How can a small helical protein hold on to a surface where long, positively charged side chains stand among patches of hydrocarbon? Lysine and arginine have charged tips on greasy stems, and a partner that covers them displaces the water around both. This was the problem posed by a TusE/DsrC/DsvC family sulfur relay protein from Maridesulfovibrio, approached here with a three-helix minibinder of 70 residues. All structures and outcomes described here were predicted by computer, and none was measured in an experiment.

Target sequence: MAQVEYEGKTFEVDEDGFLLKFEDWAPEWVDYVKESEGIKEISEEHQKVLDFLQDYYKKNGIAPMVRILSKITGYKLKHIYELFPSGPGKGACKMAGLPKPTGCV

Starting binder sequence: NDAFRRFLKKLNRDELRRFYLHLKREFKELREEIRRAIRTGRPSRKELRELIEEYLEMREMIEEAERELN

Folding the sequences together gives this model.
């Protein structure tokens, strides 16, 4: 198991850099991933995606497929890649504290 | 519009191939959803329009992924 230290907080991560335990998620994790993604500011659009991902995961135990994310947020598929340069998986799901999605994203 | 292309270029060939196959599977499901909607007439005009817009977007994304594989 690896660790990431960011602004005085320590996060346990898997081999791909995803948070090991969703319960350990904190706002500092968003700032850490934002920096690695090159995202300058977390906009209301970013937050809407993150909130949905977390709510969906809490209810279902898995990440939603990207079409579900697009449909519920109202954002076009390609716009999600504008918000998260590494895509819905390595970008958005990671920032939301979800485990690495089993599908390719 | 360039964001998706930049995303594709970050993928190695195995990742790109897996992503492409994933898109095609999602696209097949979307096509079935649209056919069902047309057959049943249940979705509103707005909902059907949104499905068709999604179809066109996914088709473009699949074509872009194919170009990167070739």
């Amino acid at each position: 198991m690896a660790q990431v230290e960011y602004e005085g907080k320590t996060f346990e991560v898997d081999e791909d850099g995803f948070l090991l335990k969703f319960e350990d998620w904190a706002p500092e994790w968003v700032d850490y991933v934002k920096e690695s993604e090159g995202i300058k500011e977390i906009s209301e659009e970013h937050q809407k995606v993150l909130d949905f991902l977390q709510d969906y995961y809490k209810k279902n135990g898995i990440a939603p497929m990207v079409r579900i994310l697009s449909k519920i947020t109202g954002y076009k598929l390609k716009h999600i890649y504008e918000l998260f340069p590494s895509g819905p998986g390595k970008g958005a799901c990671k920032m939301a504290g979800l485990p690495k999605p089993t599908g390719c994203v | 519009n360039d964001a998706f292309r930049r995303f594709l270029k970050k993928l190695n060939r195995d990742e790109l191939r897996r992503f492409y196959l994933h898109l095609k599977r999602e696209f097949k499901e979307l096509r079935e959803e649209i056919r069902r909607a047309i057959r049943t007439g249940r979705p509103s005009r707005k909902e059907l329009r949104e499905l068709i817009e999604e179809y066109l977007e996914m088709r473009e994304m699949i074509e872009e992924a194919e170009r990167e594989l070739n």

The starting binder laid helix 1 against the target's Tyr81, helix 2 past its Met65 and Arg67, and helix 3 along its Leu77 and Lys78. Each design was made from the current lead, initially this binder, and compared with it. Swaps always refer to binder residues.

The first design, H22S/L30A, changed helix 2, where His22 grazed the target's Cys104 and Leu30 lay against Arg67. Computed binding went up, and this became the current lead. Ser22 lightly brushed Met65 and Cys104, Ala30 still met Arg67, and the binder's Glu53 gained a salt bridge to Lys76. Smaller side chains may have let the helix settle more comfortably, although neither swap was tested alone.

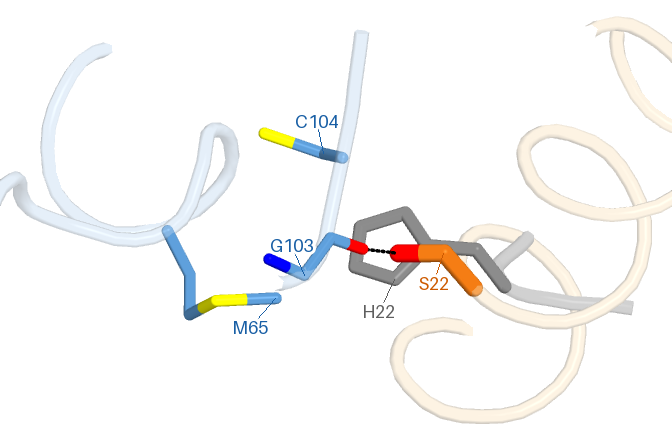
H22S is shown near Met65, Gly103 and Cys104, with the old side chain gray, the new one orange and target residues blue. The close-ups each come from a single predicted structure, whose polar contacts are dashed; only those that persist from model to model count as bonds in the text.

A30Y put an aromatic ring in place of the alanine beside the target's Arg67. The design ranked far lower. Tyr30 touched the arginine, but the binder's Glu26 stopped resting against it, Glu54 lost its salt bridge to it, and the Glu53 bridge to Lys76 opened. The ring probably crowded an arginine that several binder residues shared.

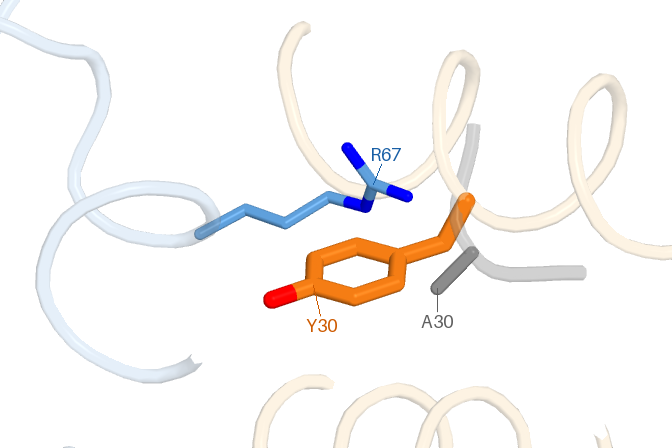
A30Y is shown with the target's Arg67.

E26M/A30E replaced that same alanine along with Glu26, which lay against the target's Met65 and Arg67 and hydrogen-bonded to the Arg67 backbone. Predicted binding was essentially unchanged, so the lead stayed. Met26 gave up the hydrogen bond but also reached Val66 and Val105, while Glu30 formed a salt bridge with Arg67. The binder's Met58 lost touch with that arginine. Gains and losses may have cancelled, and position 30 evidently had room for a flexible acid in this setting.

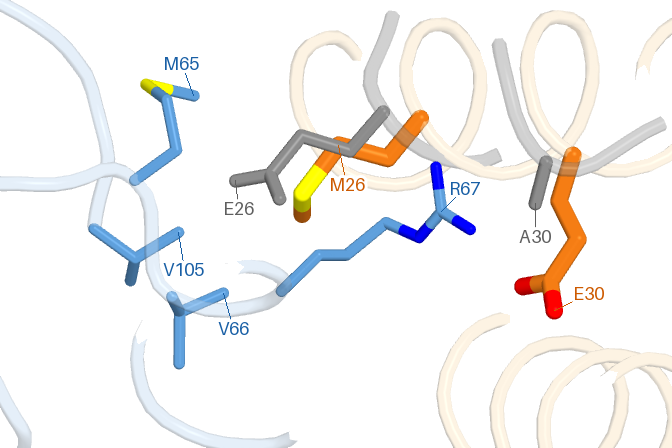
E26M/A30E is shown with the target's Met65, Val66, Arg67 and Val105.

In helix 1, A3L enlarged an alanine that sat against the target's Glu82. This was predicted to diminish binding sharply. Leu3 touched the same glutamate, so the contacts did not explain the drop. A branched hydrocarbon may have been too bulky for this close approach, or may have shielded the acid from water.

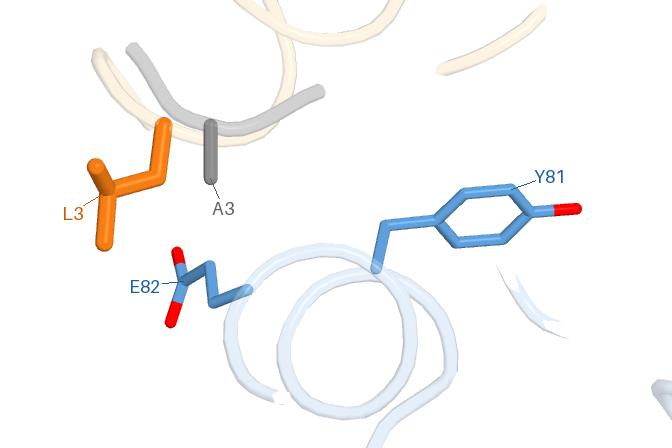
A3L is shown with the target's Tyr81 and Glu82.

N1S altered the binder's first residue, an asparagine in faint contact with the target's Lys78 and Glu82. The design ranked level with the current lead and was not kept. Ser1 made a backbone hydrogen bond to Glu82, while the Glu53 bridge to Lys76 disappeared. A bond at a probably mobile chain end may have been worth little.

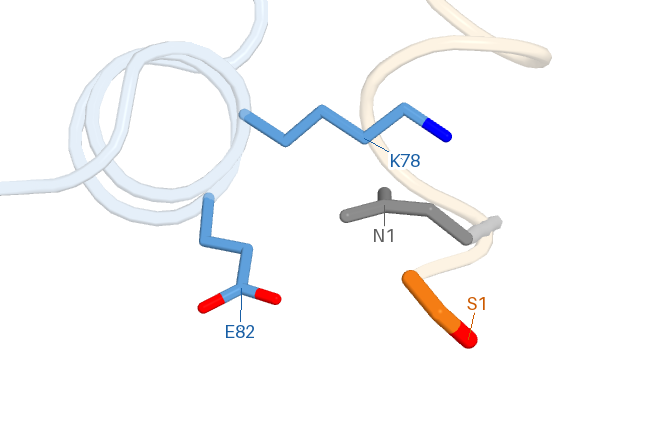
N1S is shown with the target's Lys78 and Glu82.

E33L/E53M exchanged two acids for hydrophobic residues. Glu33 in helix 2 had paired with the target's Arg67 and Lys71, and Glu53 in helix 3 with Lys76. Computed binding went down steeply. Leu33 only skimmed Arg67 and Met53 found no lasting partner, and new contacts from helix 2 to Met65 and Val66 did not compensate. Since the Glu53 bridge had just vanished without a net cost, Glu33 was the likelier loss, though the swaps were not separated.

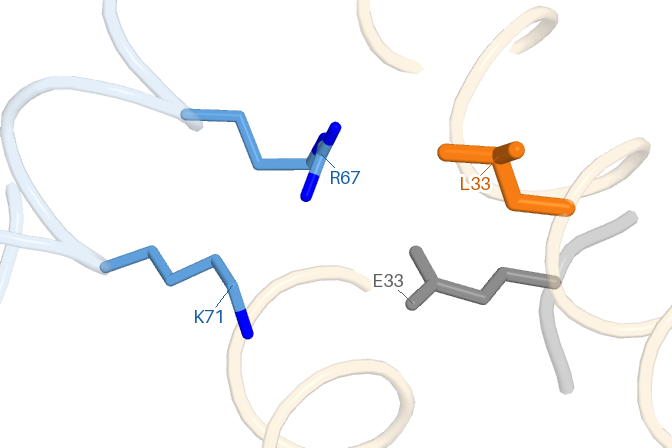
E33L is shown with the target's Arg67 and Lys71.

N1D gave a negative charge to the terminal residue that had brushed the target's Lys78 and Glu82. It made no appreciable difference to predicted binding. Asp1 held no stable contact, its neighbor Asp2 picked up a salt bridge to Lys78, and Glu53 again let go of Lys76. Position 1 appeared indifferent among these small polar residues.

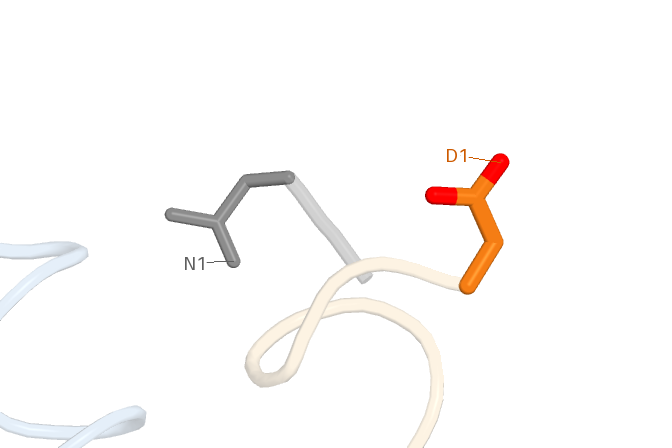
N1D is shown with the old binder laid onto the new pose, and no target residue is near enough to be drawn.

A3L/E26H combined the swap beside the target's Glu82 with a histidine in place of Glu26, the partner of Met65 and Arg67. The pair was predicted to bind much worse, and the binder could not be placed reliably on the target. Leu3 had been costly by itself, so the result said little about histidine at position 26.

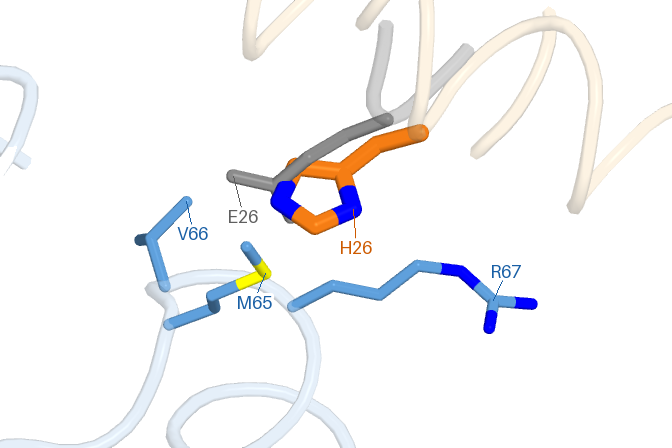
E26H is shown with the target's Met65, Val66 and Arg67.

E64G removed a helix 3 side chain that formed a salt bridge with the target's Lys78. This design ranked lower. Gly64 offered no steady contact, and the binder's Phe4 also came away from Lys78. The missing bridge was an obvious suspect, but glycine also tends to loosen a helix, and either could have been responsible.

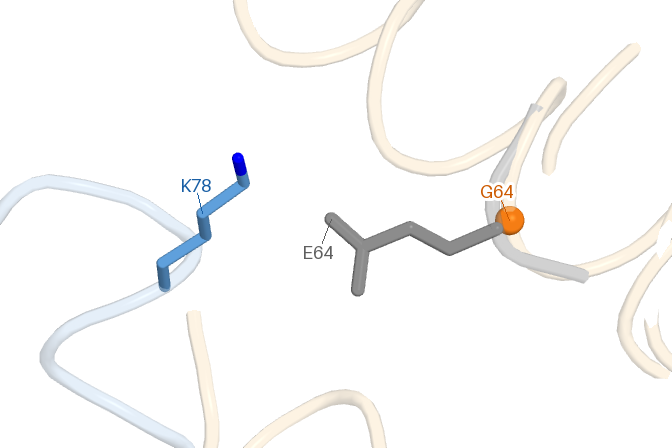
E64G is shown with the target's Lys78.

S22M lengthened the helix 2 serine that just reached the target's Met65 and Cys104. Computed binding held steady, and the serine was retained. Met22 made fuller contact with Met65, but apparently the extra hydrophobic surface bought little, perhaps because a flexible chain gives up freedom when it settles.

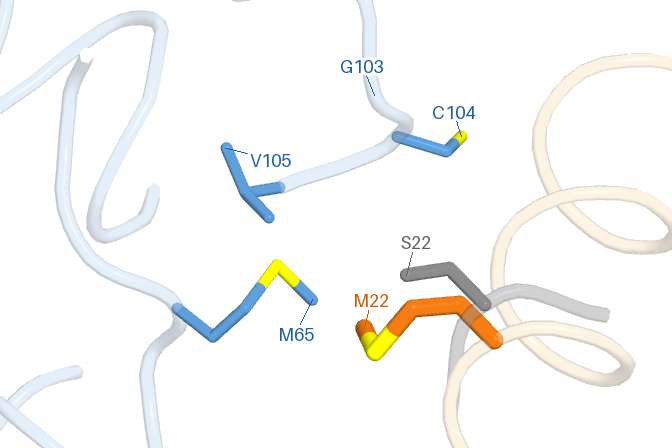
S22M is shown with the target's Met65, Gly103, Cys104 and Val105.

E57K/M58S/E60D rewrote the middle of helix 3. Glu57 had lain along the target's Lys76, Leu77 and Lys78, hydrogen-bonding to the backbone of the latter two. Met58 had touched Arg67 and Leu77, and Glu60 had paired with Lys78. Predicted binding fell a long way, and no trustworthy arrangement of the complex emerged. Lysine cannot accept backbone hydrogen bonds as glutamate does, serine covers little of a leucine, and aspartate has a shorter reach. Any of these could have contributed.

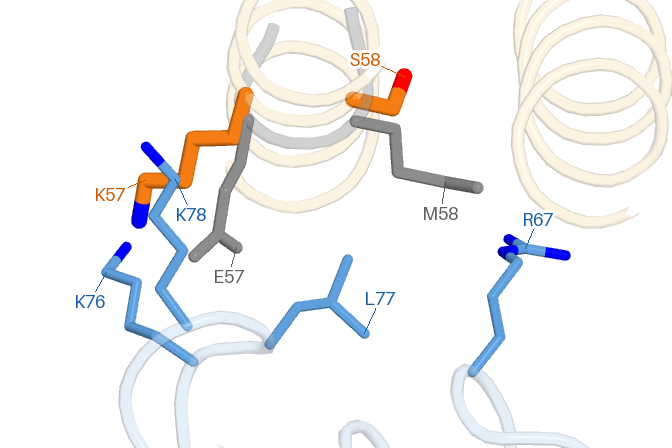
E57K and M58S are shown on the earlier design's pose with the target's Arg67, Lys76, Leu77 and Lys78.

E15Q neutralized the helix 2 glutamate that formed a salt bridge with the target's Lys90. The swap was predicted to diminish binding greatly. Gln15 was left only grazing the lysine, and the Glu53 bridge was absent too. Because glutamine is nearly the same size and shape as glutamate, the charge itself seemed to matter here.

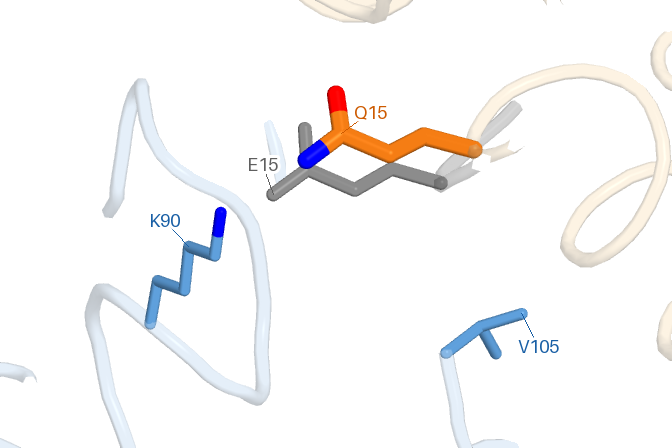
E15Q is shown with the target's Lys90 and Val105.

E26Q/E64D made two conservative changes, at the glutamate against the target's Met65 and Arg67 and at the one paired with Lys78. The design ranked about the same and was set aside. Gln26 preserved the contacts and the Arg67 backbone hydrogen bond, suggesting that position 26 needed no charge. Asp64 lost the bridge, and Phe4 left Lys78, just as with glycine. Those losses alone therefore seemed a poor explanation for E64G, unless Gln26 had offset them here.

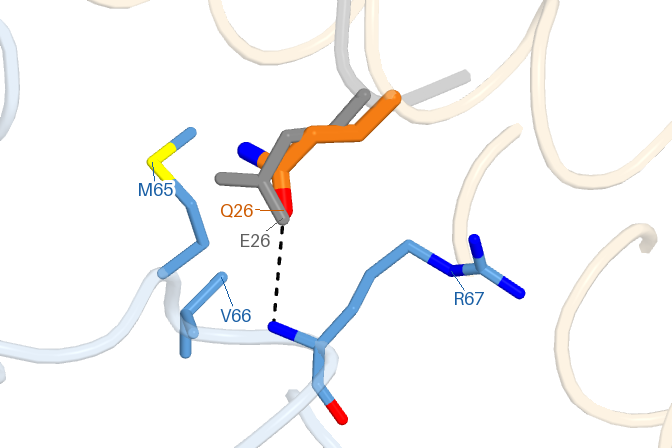
E26Q is shown with the target's Met65, Val66 and Arg67.

F7Y/E15Y/M58K touched all three helices. Phe7 had rested on the target's Tyr81, Ser86, Gly87 and Val105, Glu15 had paired with Lys90, and Met58 had met Arg67 and Leu77. It was predicted to bind far worse, with no dependable binding geometry. Losing the charge at position 15 could have been enough, and Lys58 would have brought a positive charge close to Arg67. The effect of Tyr7 could not be read.

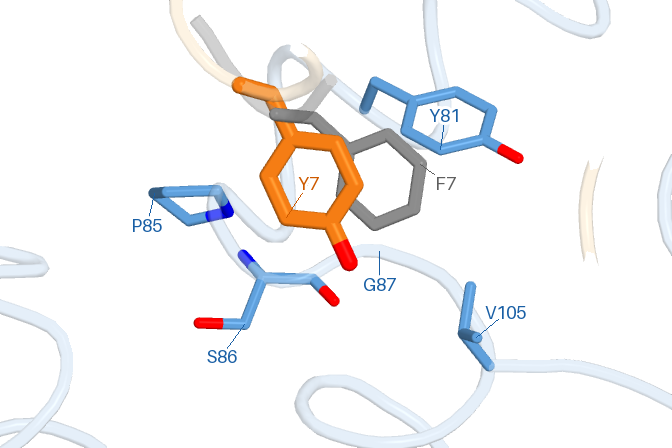
F7Y is shown on the earlier design's pose with the target's Tyr81, Pro85, Ser86, Gly87 and Val105.

F19D turned a helix 2 phenylalanine, which lay against the target's terminal Val105, into a small acid. This was predicted to boost binding, and the design became the current lead. Asp19 still touched Val105, the binder's Glu26 gained a hydrogen bond to the Val66 backbone, and the Glu53 bridge was lost. The contacts explained this only in part. Removing the ring may have let helix 2 sit closer, or the added negative charge may have suited this basic face.

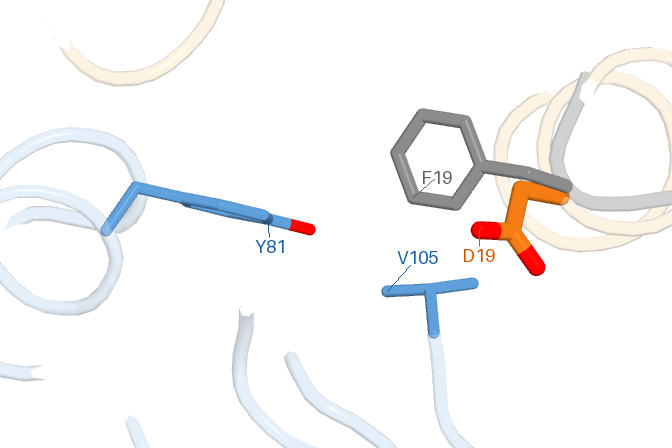
F19D is shown with the target's Tyr81 and Val105.

F7Y/K10G/E26Q followed on that background. Phe7 lay against the target's Tyr81, Ser86 and Gly87, Lys10 skimmed Pro85, and Glu26 met Met65 and Arg67 while bonding to the backbone of Val66 and Arg67. The design ranked higher and took over as the current lead. Tyr7 kept the same partners, Gly10 made no persistent contact, and Gln26 traded the Val66 hydrogen bond for one to the Val105 backbone. An amide can donate as well as accept hydrogen bonds, which may have helped, as may shedding the charge of Lys10. No swap could be credited individually.

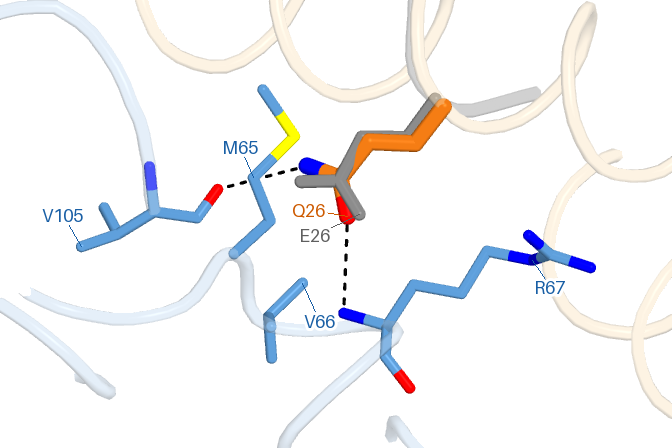
E26Q is shown with the target's Met65, Val66, Arg67 and Val105.

E15W/Q26D/E60Q replaced the acids paired with the target's Lys90 and Lys78 and shortened the glutamine that bonded to the backbone of Arg67 and Val105. Computed binding went down by a wide margin. Trp15 merely leaned on Lys90, Asp26 lost the backbone bonds, and Gln60 kept only a hydrogen bond to Lys78. The binder's Phe4 and Glu64 also released Lys78, and Ala3 left Tyr81. The result fitted a need for charge at position 15, though all three swaps may have hurt.

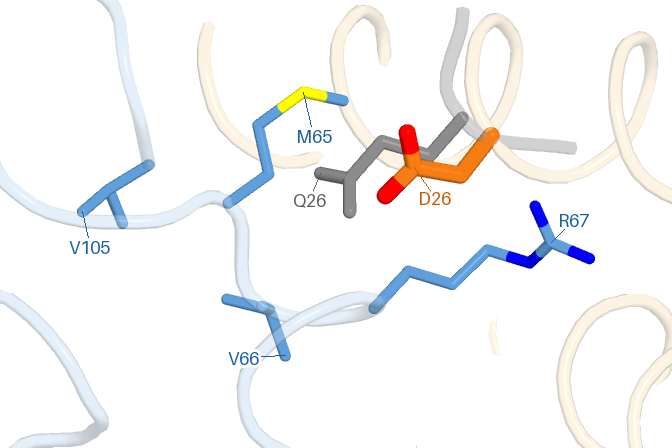
Q26D is shown with the target's Met65, Val66, Arg67 and Val105.

E54Y/M58P changed two helix 3 residues that touched the target's Arg67, Glu54 with a salt bridge and Met58 with additional contact to Leu77. The design ranked far below the current lead, and its placement on the target was uncertain. Tyrosine removed a countercharge for the arginine, and proline probably disrupted the helix, but their effects could not be separated.

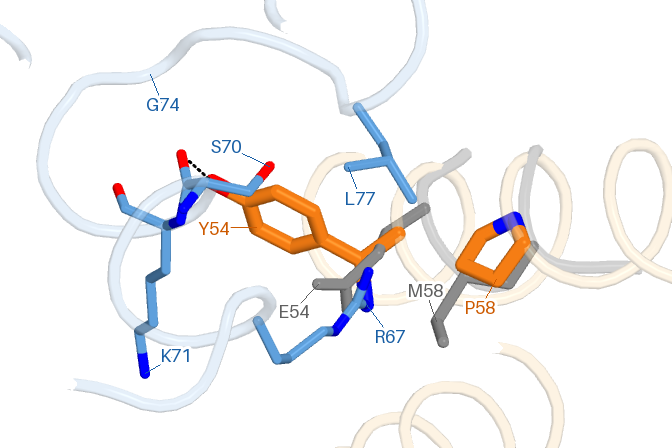
E54Y/M58P is shown with the target's Arg67, Ser70, Lys71, Gly74 and Leu77.

The best design overall carried F7Y/K10G/F19D/H22S/E26Q/L30A. It was predicted to bind far better than the starting binder, with a confidently modelled interface in which Ser22 also hydrogen-bonded to the target's Val105 backbone.

Final binder sequence: NDAFRRYLKGLNRDELRRDYLSLKRQFKEAREEIRRAIRTGRPSRKELRELIEEYLEMREMIEEAERELN

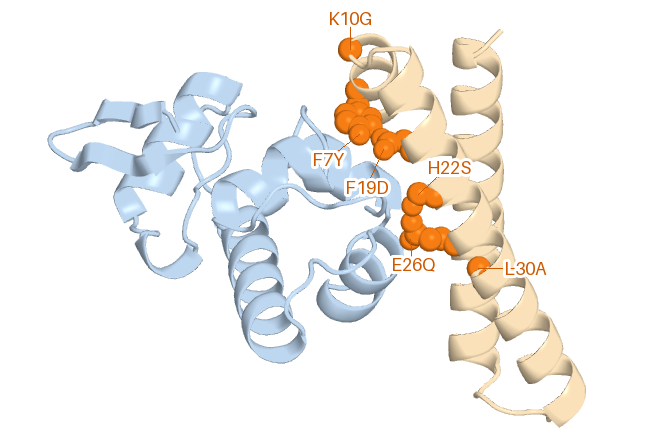
The whole final complex is shown with the target pale blue, the binder pale orange and the side chains that differ from the start as orange spheres.

Taken together, the predictions favored a binder that met the target's basic residues with glutamates. The clearest case was Glu15 opposite Lys90. Glu33 and Glu54 around Arg67, Glu57 on the Leu77 and Lys78 backbone, and Glu60 at Lys78 also appeared worth keeping, although each was changed only alongside other swaps. The Glu53 bridge to Lys76 was dispensable. Between the charges, the modelled interface rested on aromatic Phe4 and Tyr7 at Tyr81, and on Met58 and Met61 over Leu77.

Elsewhere the predictions favored restraint in size: alanine at position 3, aspartate over phenylalanine at 19, and alanine at 30, where glutamate was tolerated alongside Met26. Position 26 suited a glutamine or glutamate long enough to reach the target's backbone, while positions 1 and 22 were permissive. The changes to avoid were neutralizing Glu15, putting leucine at 3 or a large ring at 30, placing glycine at 64, and probably introducing proline or positive charge into the binding face of helix 3.